The target is purine nucleoside phosphorylase from unclassified Gammaproteobacteria.

Target sequence: MNPTSNYSIFSYFGNANDNVKVQGDYDEKSFLSLQQKISRNLSVPLFFLKQTHSNDVYILKNTIKKPLDLFRYEGDAIITQEKNIGIGVVTADCLPIILHDKKNNVIAVIHAGWRGLVKKIITATITKMCNNFKTDANDLTVFLGPSAGVCCYEVQNDFLQYFPKNILEKKIIEQRAEKLFFNQQSATIAELLENKITLKKIDIKNNVCTICTRGFCSARNEKENAGRQPTVAFLF

Starting nanobody (both chains are numbered sequentially): QVQLQESGGGLVQAGGSLRLSCAASGSISDNYLMTWYRQAPGKQREWVATMKGDGDTNYASSVEGRFTLSRDNAKNTVYLQMNSLKPEDTAVYYCNLLNLVDAYWGQGTQVTVSS

Structure prediction before any mutation:
Amino acid sequence: MNPTSNYSIFSYFGNANDNVKVQGDYDEKSFLSLQQKISRNLSVPLFFLKQTHSNDVYILKNTIKKPLDLFRYEGDAIITQEKNIGIGVVTADCLPIILHDKKNNVIAVIHAGWRGLVKKIITATITKMCNNFKTDANDLTVFLGPSAGVCCYEVQNDFLQYFPKNILEKKIIEQRAEKLFFNQQSATIAELLENKITLKKIDIKNNVCTICTRGFCSARNEKENAGRQPTVAFLF
Amino acid sequence: QVQLQESGGGLVQAGGSLRLSCAASGSISDNYLMTWYRQAPGKQREWVATMKGDGDTNYASSVEGRFTLSRDNAKNTVYLQMNSLKPEDTAVYYCNLLNLVDAYWGQGTQVTVSS
């Protein structure tokens, strides 16, 4: 018998002090340092994909033993049902998302930038959870992490061509004077609701703006020199 | 539907103190972000400080050590205690509440710091 409420979730929303470098070159030191900080000597390995701003979703099973082996695969979301296996994404302005199916003990982490949102990575992740683990989207709890906020996420007019007109009418673009701002949170919530996520299940307490808030990595502020903060979850 | 009301602004000499309040209408869960911004004439709006619904706070470097956020959950009010005020702190201060539905803004309260 598989008890449906036996597992707990650990979640961690990192910041600039965690500064994990995964863009381009693999930095094993930063991964191991983060693992030691988060697992407190419990030896929970942390697994990351090589992120490409795609809608590719990877289901991680206990058959992959070393984090480096997973980093060789490209993708922007990880799903697992395994205990004591950490899954993570790294961001600098893109939106990290944790999904938790408590009933079936399934977790996912998503790296959702505007390209991933256009490609429906949230839908792709939820669909895989439902198809592979009997997840009911109505039961999912969702946590939004630090990302570029509408207060600072300026875009140009050519950005609008990537979104359907009916989506643009849902307050995902805010105009202030002659400038346009992207509401990444609103776009994300709209997709979550399209997938039957209950609004009460969405937690935004960690969704601070990475551009204007001190202590976060931001590609907009730091360009080529930007580090990345991690967002990590594991079941235990 | 949320409405925000700022208060506590005014004229103060350099080195003085003010406490701003941002009162939200209705009952608020802890699933929100409340942020203070300020805007001086002719300048862009500047982030000052953010309080998460769970009480965690973060401050701009220009105000850290001088400004402190606190809240009174019974009154649905977030406070910005501003100490050691400088002429550079002169601005209209706005509170902003971000929840799942929308971002809400107060009308602003003027703070003027004379030298």

All structures and binding effects described here are computed, and only experiments could confirm them.

## Mutant 1: N31D and D102P

The computed result for N31D with D102P is much weaker binding. The binder's Asn31 hydrogen-bonds to the backbone of target Ile202 and Ile204 and rests against Asp203, while binder Asp102 forms a salt bridge with target Lys171. The mutant has no reliable pose, but aspartate would put a like charge beside Asp203, and proline cannot keep the bridge.

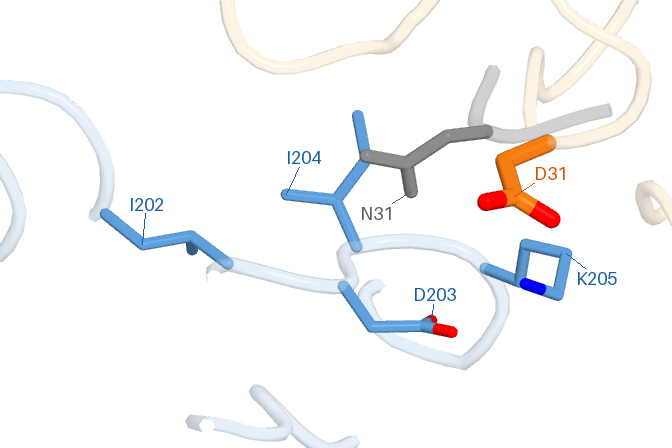
N31D is shown with the old side chain gray, the new one orange, and target Ile202, Asp203, Ile204 and Lys205 blue. The close-ups each come from a single predicted structure, whose polar contacts are dashed; some don't hold up in repeat predictions, and the text doesn't count them.

## Mutant 2: D54S and L98Q

What D54S and L98Q do to predicted binding is reduce it sharply. Binder Asp54 only grazes target Lys205, and binder Leu98 lies against target Gln185. The new contacts are uncertain, though losing either a negative charge near the lysine or the leucine's packing could matter.

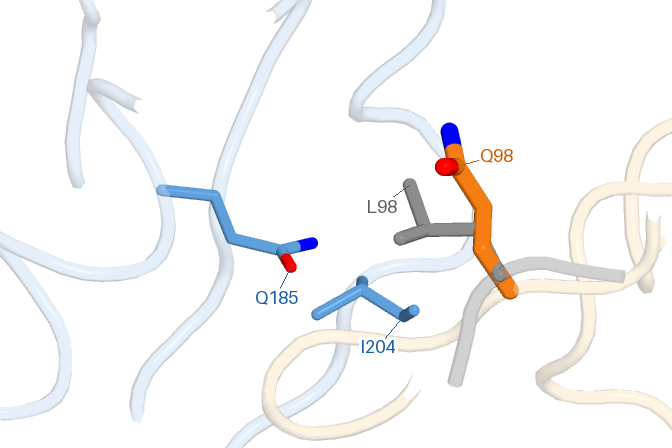
L98Q is shown beside target Gln185 and Ile204.

## Mutant 3: L33F and L98F

For the L33F and L98F mutant, predicted affinity falls steeply. Leu33, in the binder's CDR1, nestles against target Lys205, Asn207 and Val208, near where binder Leu98 meets target Gln185. No convincing complex emerges, perhaps because two rigid rings crowd this patch.

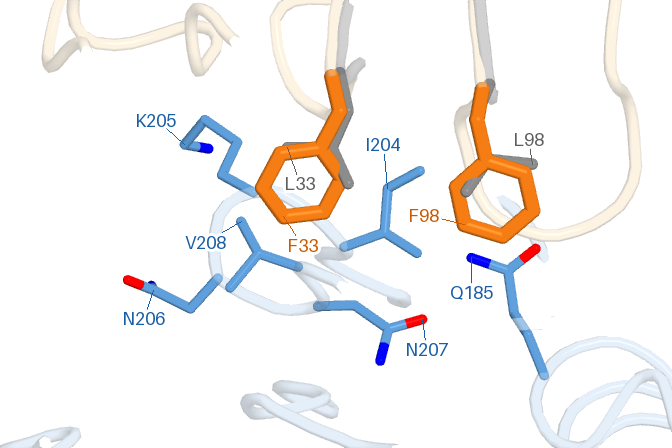
L33F and L98F appear with target Gln185 and Ile204 through Val208.

## Mutant 4: L33P and G53F

L33P with G53F leads to a large loss of predicted affinity. Proline would shorten the binder's reach toward target Lys205, Asn207 and Val208, and phenylalanine adds bulk where binder Gly53 just brushes Lys205. Either could also distort its loop, but there is no dependable structure to check this against.

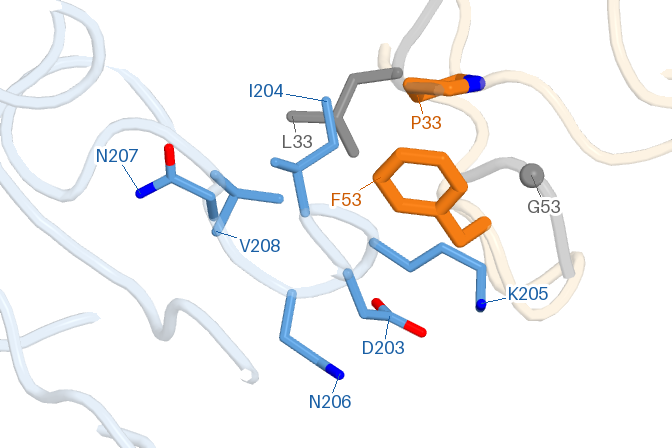
L33P and G53F are drawn along target Asp203 through Val208.

## Mutant 5: K52R and G53H

Introduced into the working design, still the starting sequence, K52R and G53H produce a large loss in modelled binding. Lys52 in CDR2 hydrogen-bonds to target Asn206 and leans on Val208. The mutant's placement is unresolved. Arginine may keep the charge yet miss that geometry, or histidine may not fit where glycine does.

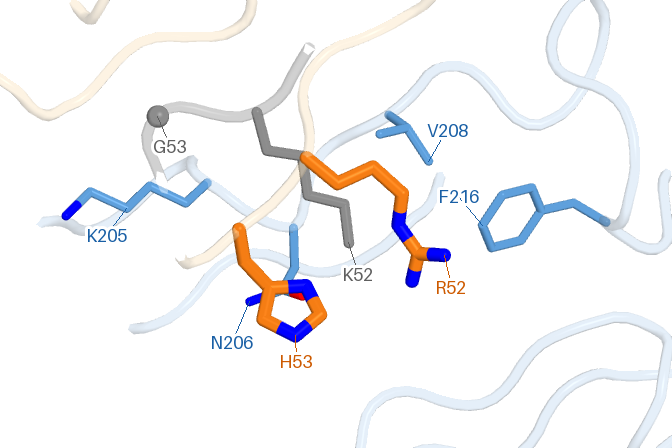
K52R and G53H are shown with target Lys205, Asn206, Val208 and Phe216.

## Mutant 6: D30L and G53H

As far as predicted binding goes, D30L with G53H is highly detrimental. Leucine cannot reproduce the salt bridge from binder Asp30 to target Lys205, and histidine again enlarges binder position 53. With no trustworthy pose, either edit could be responsible.

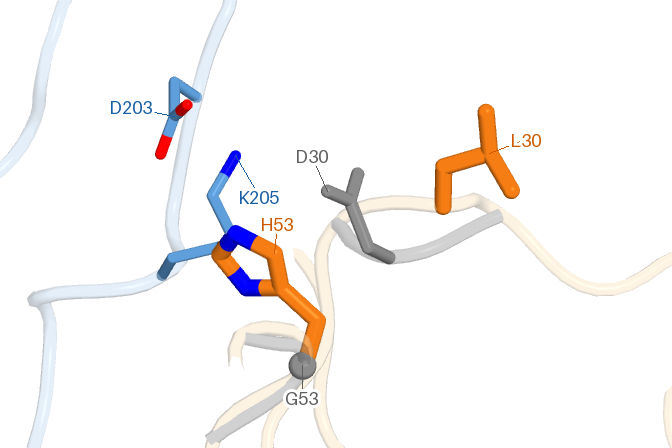
D30L and G53H appear near target Asp203 and Lys205.

## Mutant 7: D30K and L98F

Binding is computed to be far weaker with D30K and L98F. The mutant cannot be placed with confidence, but reversing the charge of binder Asp30 could turn attraction to target Lys205 into repulsion. The aromatic ring may also sit poorly against target Gln185.

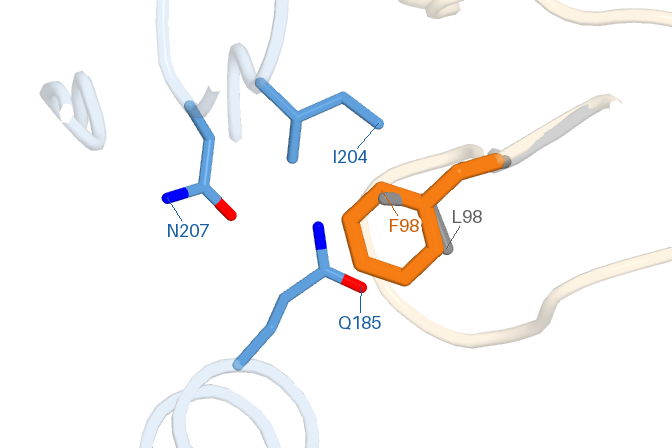
L98F is drawn with target Gln185, Ile204 and Asn207.

## Mutant 8: Y59D and L98R

The effect of Y59D and L98R on predicted binding is to improve it. Where binder Leu98 simply rests on target Gln185, Arg98 hydrogen-bonds to it and to both the side chain and backbone of target Asn207. A long hydrogen-bond donor plausibly suits these amides.

Binder Tyr59 skims target Arg214, Asp59 makes no stable contact, and binder Glu64 loses its salt bridge to Arg214. Arg98 therefore looks the likelier contributor, though it is not tested alone. Both edits enter the working design.

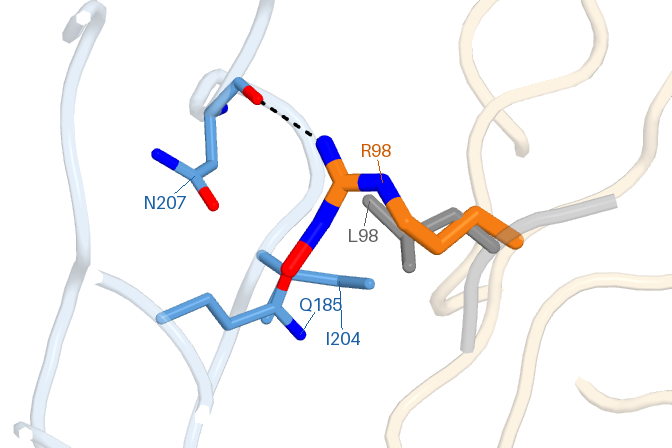
L98R is shown among target Gln185, Ile204 and Asn207.

## Mutant 9: L33Y and D102N

With L33Y and D102N, expected affinity falls far below that of the new working design. The binder shifts: its Tyr33 meets target Asp203, Ile204 and Lys205, leaving the Asn207 and Val208 that leucine reaches. Tyr33 gains a hydrogen bond to the Ile204 backbone, and binder Leu100 picks up target Ile189.

However, binder Asn31 loses its bonds to the target backbone, and Asn102 gives up the aspartate's now faint contact with target Lys171. The new contacts apparently do not repay those displaced.

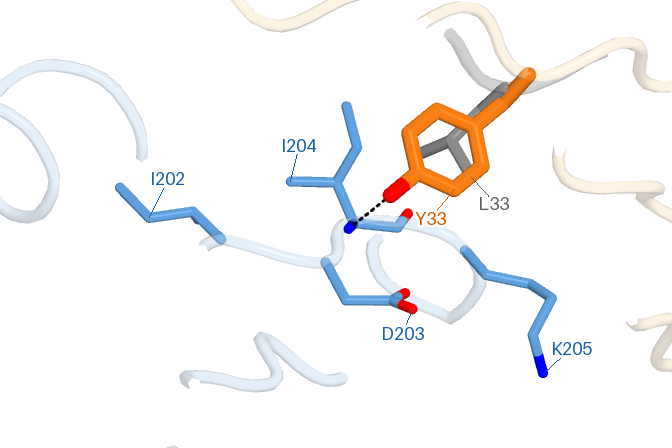
L33Y appears beside target Ile202 through Lys205.

## Mutant 10: D30P and N31Y

D30P with N31Y gives a large predicted affinity loss. Binder Asp30 now scarcely reaches target Lys205, whereas binder Asn31 still bonds to the backbone of target Ile202 and Ile204. No reliable pose is found. Tyrosine is probably too long to copy those bonds, and proline may strain CDR1.

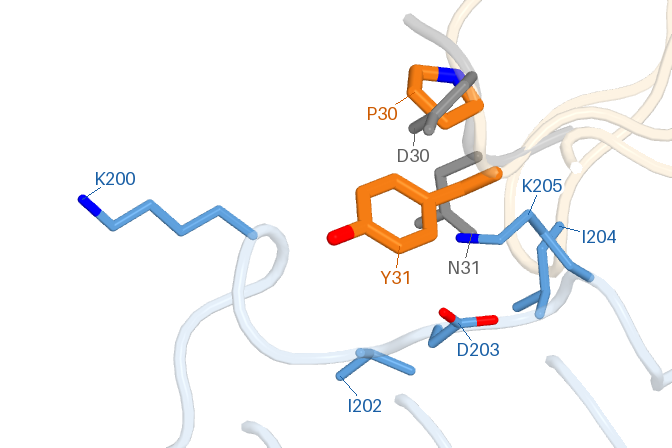
D30P and N31Y are drawn with target Lys200 and Ile202 through Lys205.

## Mutant 11: G53D and R98L

Placed in the working design, G53D and R98L cause a large drop in computed binding. Binder Leu98 returns to packing against target Gln185, without arginine's hydrogen bonds. Binder Leu33 and Leu100 also lose target Asn207 and Ile204, respectively.

In exchange, binder Asp53 meets target Lys205, binder Tyr37 meets target Cys151, and binder Glu64 regains target Arg214. Since the binder still carries Asp59, the result supports a role for Arg98, although G53D may share the blame.

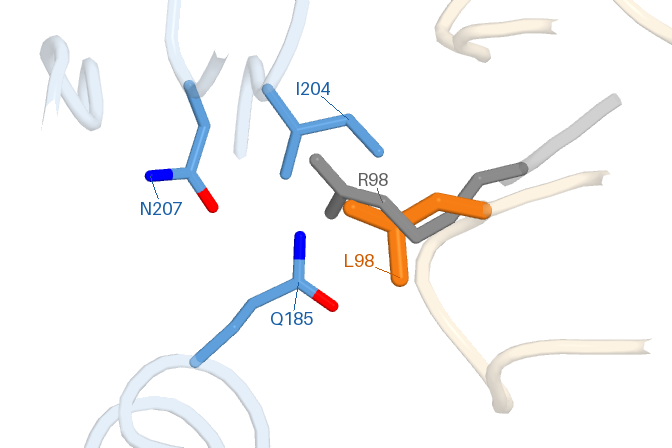
R98L is shown with target Gln185, Ile204 and Asn207.

## Mutant 12: N31W and D54Y

For modelled binding, N31W with D54Y is very harmful. Both edits put large rings in place of small polar binder residues: Asn31, bonded to the target backbone, and Asp54, which now lies against target Lys205. The resulting arrangement is uncertain, but crowding and lost hydrogen bonds are plausible causes.

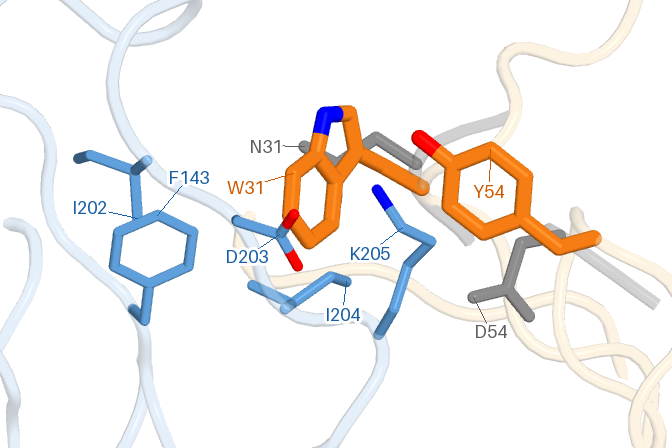
N31W and D54Y appear with target Phe143 and Ile202 through Lys205.

## Mutant 13: D54E and R98S

The prediction for D54E with R98S is much weaker binding. Glutamate keeps the negative charge near target Lys205 while adding length. Serine seems too short to span target Gln185 and Asn207 as arginine does, although no credible complex is available to show this.

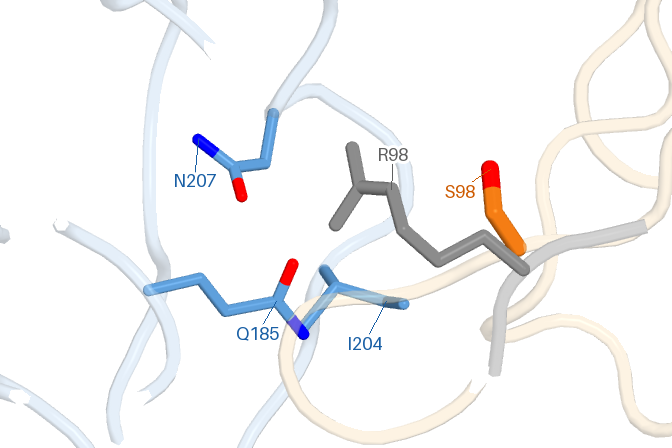
R98S is drawn beside target Gln185, Ile204 and Asn207.

## Mutant 14: N58R and R98L

What N58R and R98L do is greatly reduce expected binding. Binder Asn58 hydrogen-bonds to the backbone of target Arg214, so arginine here may break that bond and bring like charges together. Leucine again removes the hydrogen-bonding group of binder Arg98. The mutant's own contacts remain undetermined.

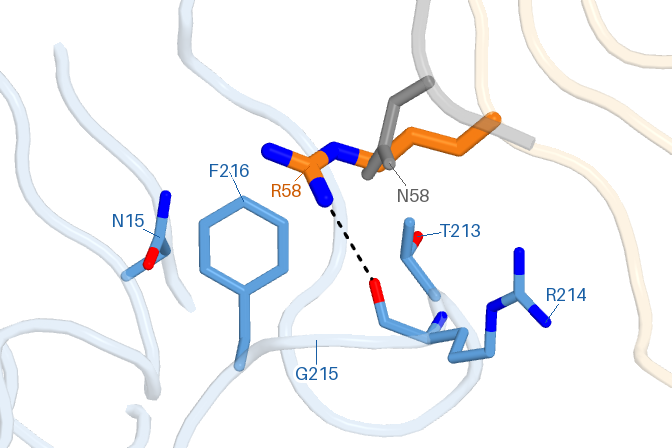
N58R is shown with target Asn15 and Thr213 through Phe216.

## Mutant 15: N99H and V101L

For N99H with V101L, predicted affinity rises. In CDR3, Val101 has no lasting contact, but the longer Leu101 reaches Ile189 and Leu199, nonpolar residues in helical parts of the target. Binder His99, like the asparagine before it, only grazes target Ile204.

Binder Glu64 recovers its salt bridge with target Arg214, while binder Leu100 releases target Leu199 and Ile202, and binder Leu33 releases target Asn207. The new hydrophobic packing may explain the gain, but the edits are not separated. Both join the working design.

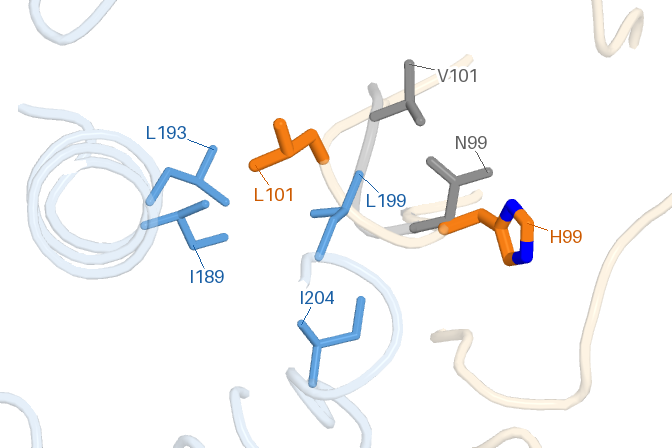
N99H and V101L appear with target Ile189, Leu193, Leu199 and Ile204.

## Mutant 16: L33R and D59L

Added to the working design, L33R and D59L produce a large loss in predicted binding. Binder Asp59 by now holds target Arg214 through a backbone hydrogen bond and a salt bridge, and leucine cannot supply the charge. Arginine at binder position 33 would replace snug packing on target Lys205 and Val208 with a positive charge beside that lysine. Without a settled pose, both explanations are tentative.

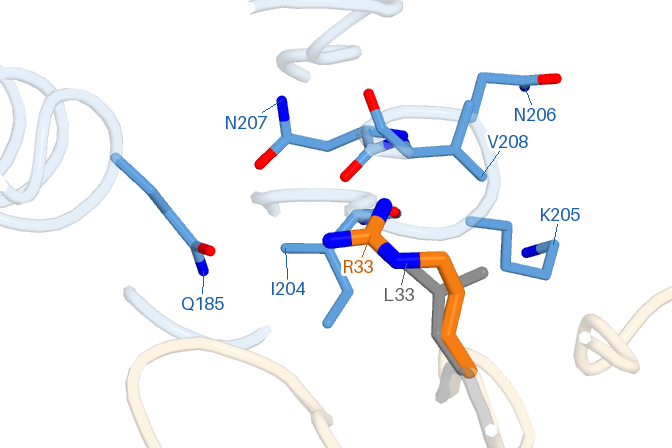
L33R is drawn with target Gln185 and Ile204 through Val208.

## What the predictions favor

The best design carries Y59D, L98R, N99H and V101L. It has a confidently modelled interface and is predicted to bind far better than the start.

Final sequence: QVQLQESGGGLVQAGGSLRLSCAASGSISDNYLMTWYRQAPGKQREWVATMKGDGDTNDASSVEGRFTLSRDNAKNTVYLQMNSLKPEDTAVYYCNLRHLLDAYWGQGTQVTVSS

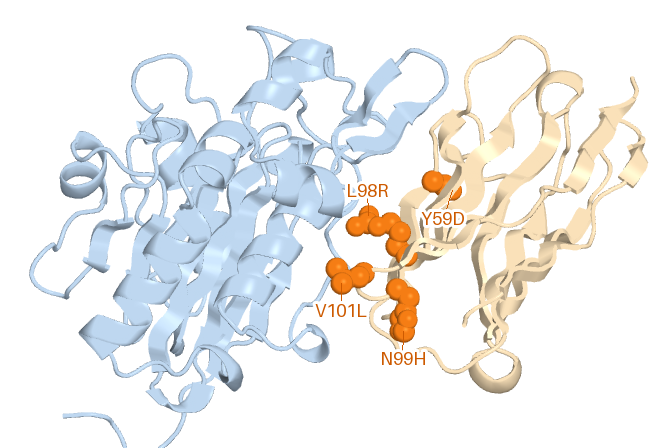
The final complex shows the target in pale blue and the binder in pale orange, with the side chains from Y59D, L98R, N99H and V101L as orange spheres.

In CDR3, the predictions favor a long hydrogen-bond donor, Arg98, facing target Gln185 and Asn207, and an aliphatic Leu101 reaching target Ile189 and Leu199.

Along target Ile202 through Val208, they favor keeping the binder's original residues: a compact Asn31 for backbone hydrogen bonds, Leu33 for packing, Lys52 for bonding to target Asn206, and Asp54 beside target Lys205. Around target Arg214, the binder offers acidic Asp59 and Glu64, a hydrogen bond from Asn58, and the broad ring of framework Trp47, which also covers target Cys212 and Thr213.

The predictions disfavor aromatic rings at binder positions 31 and 33, replacing Gly53, introducing proline into these loops, and giving up Arg98. Because every mutant pairs two edits, each single-position preference remains an inference.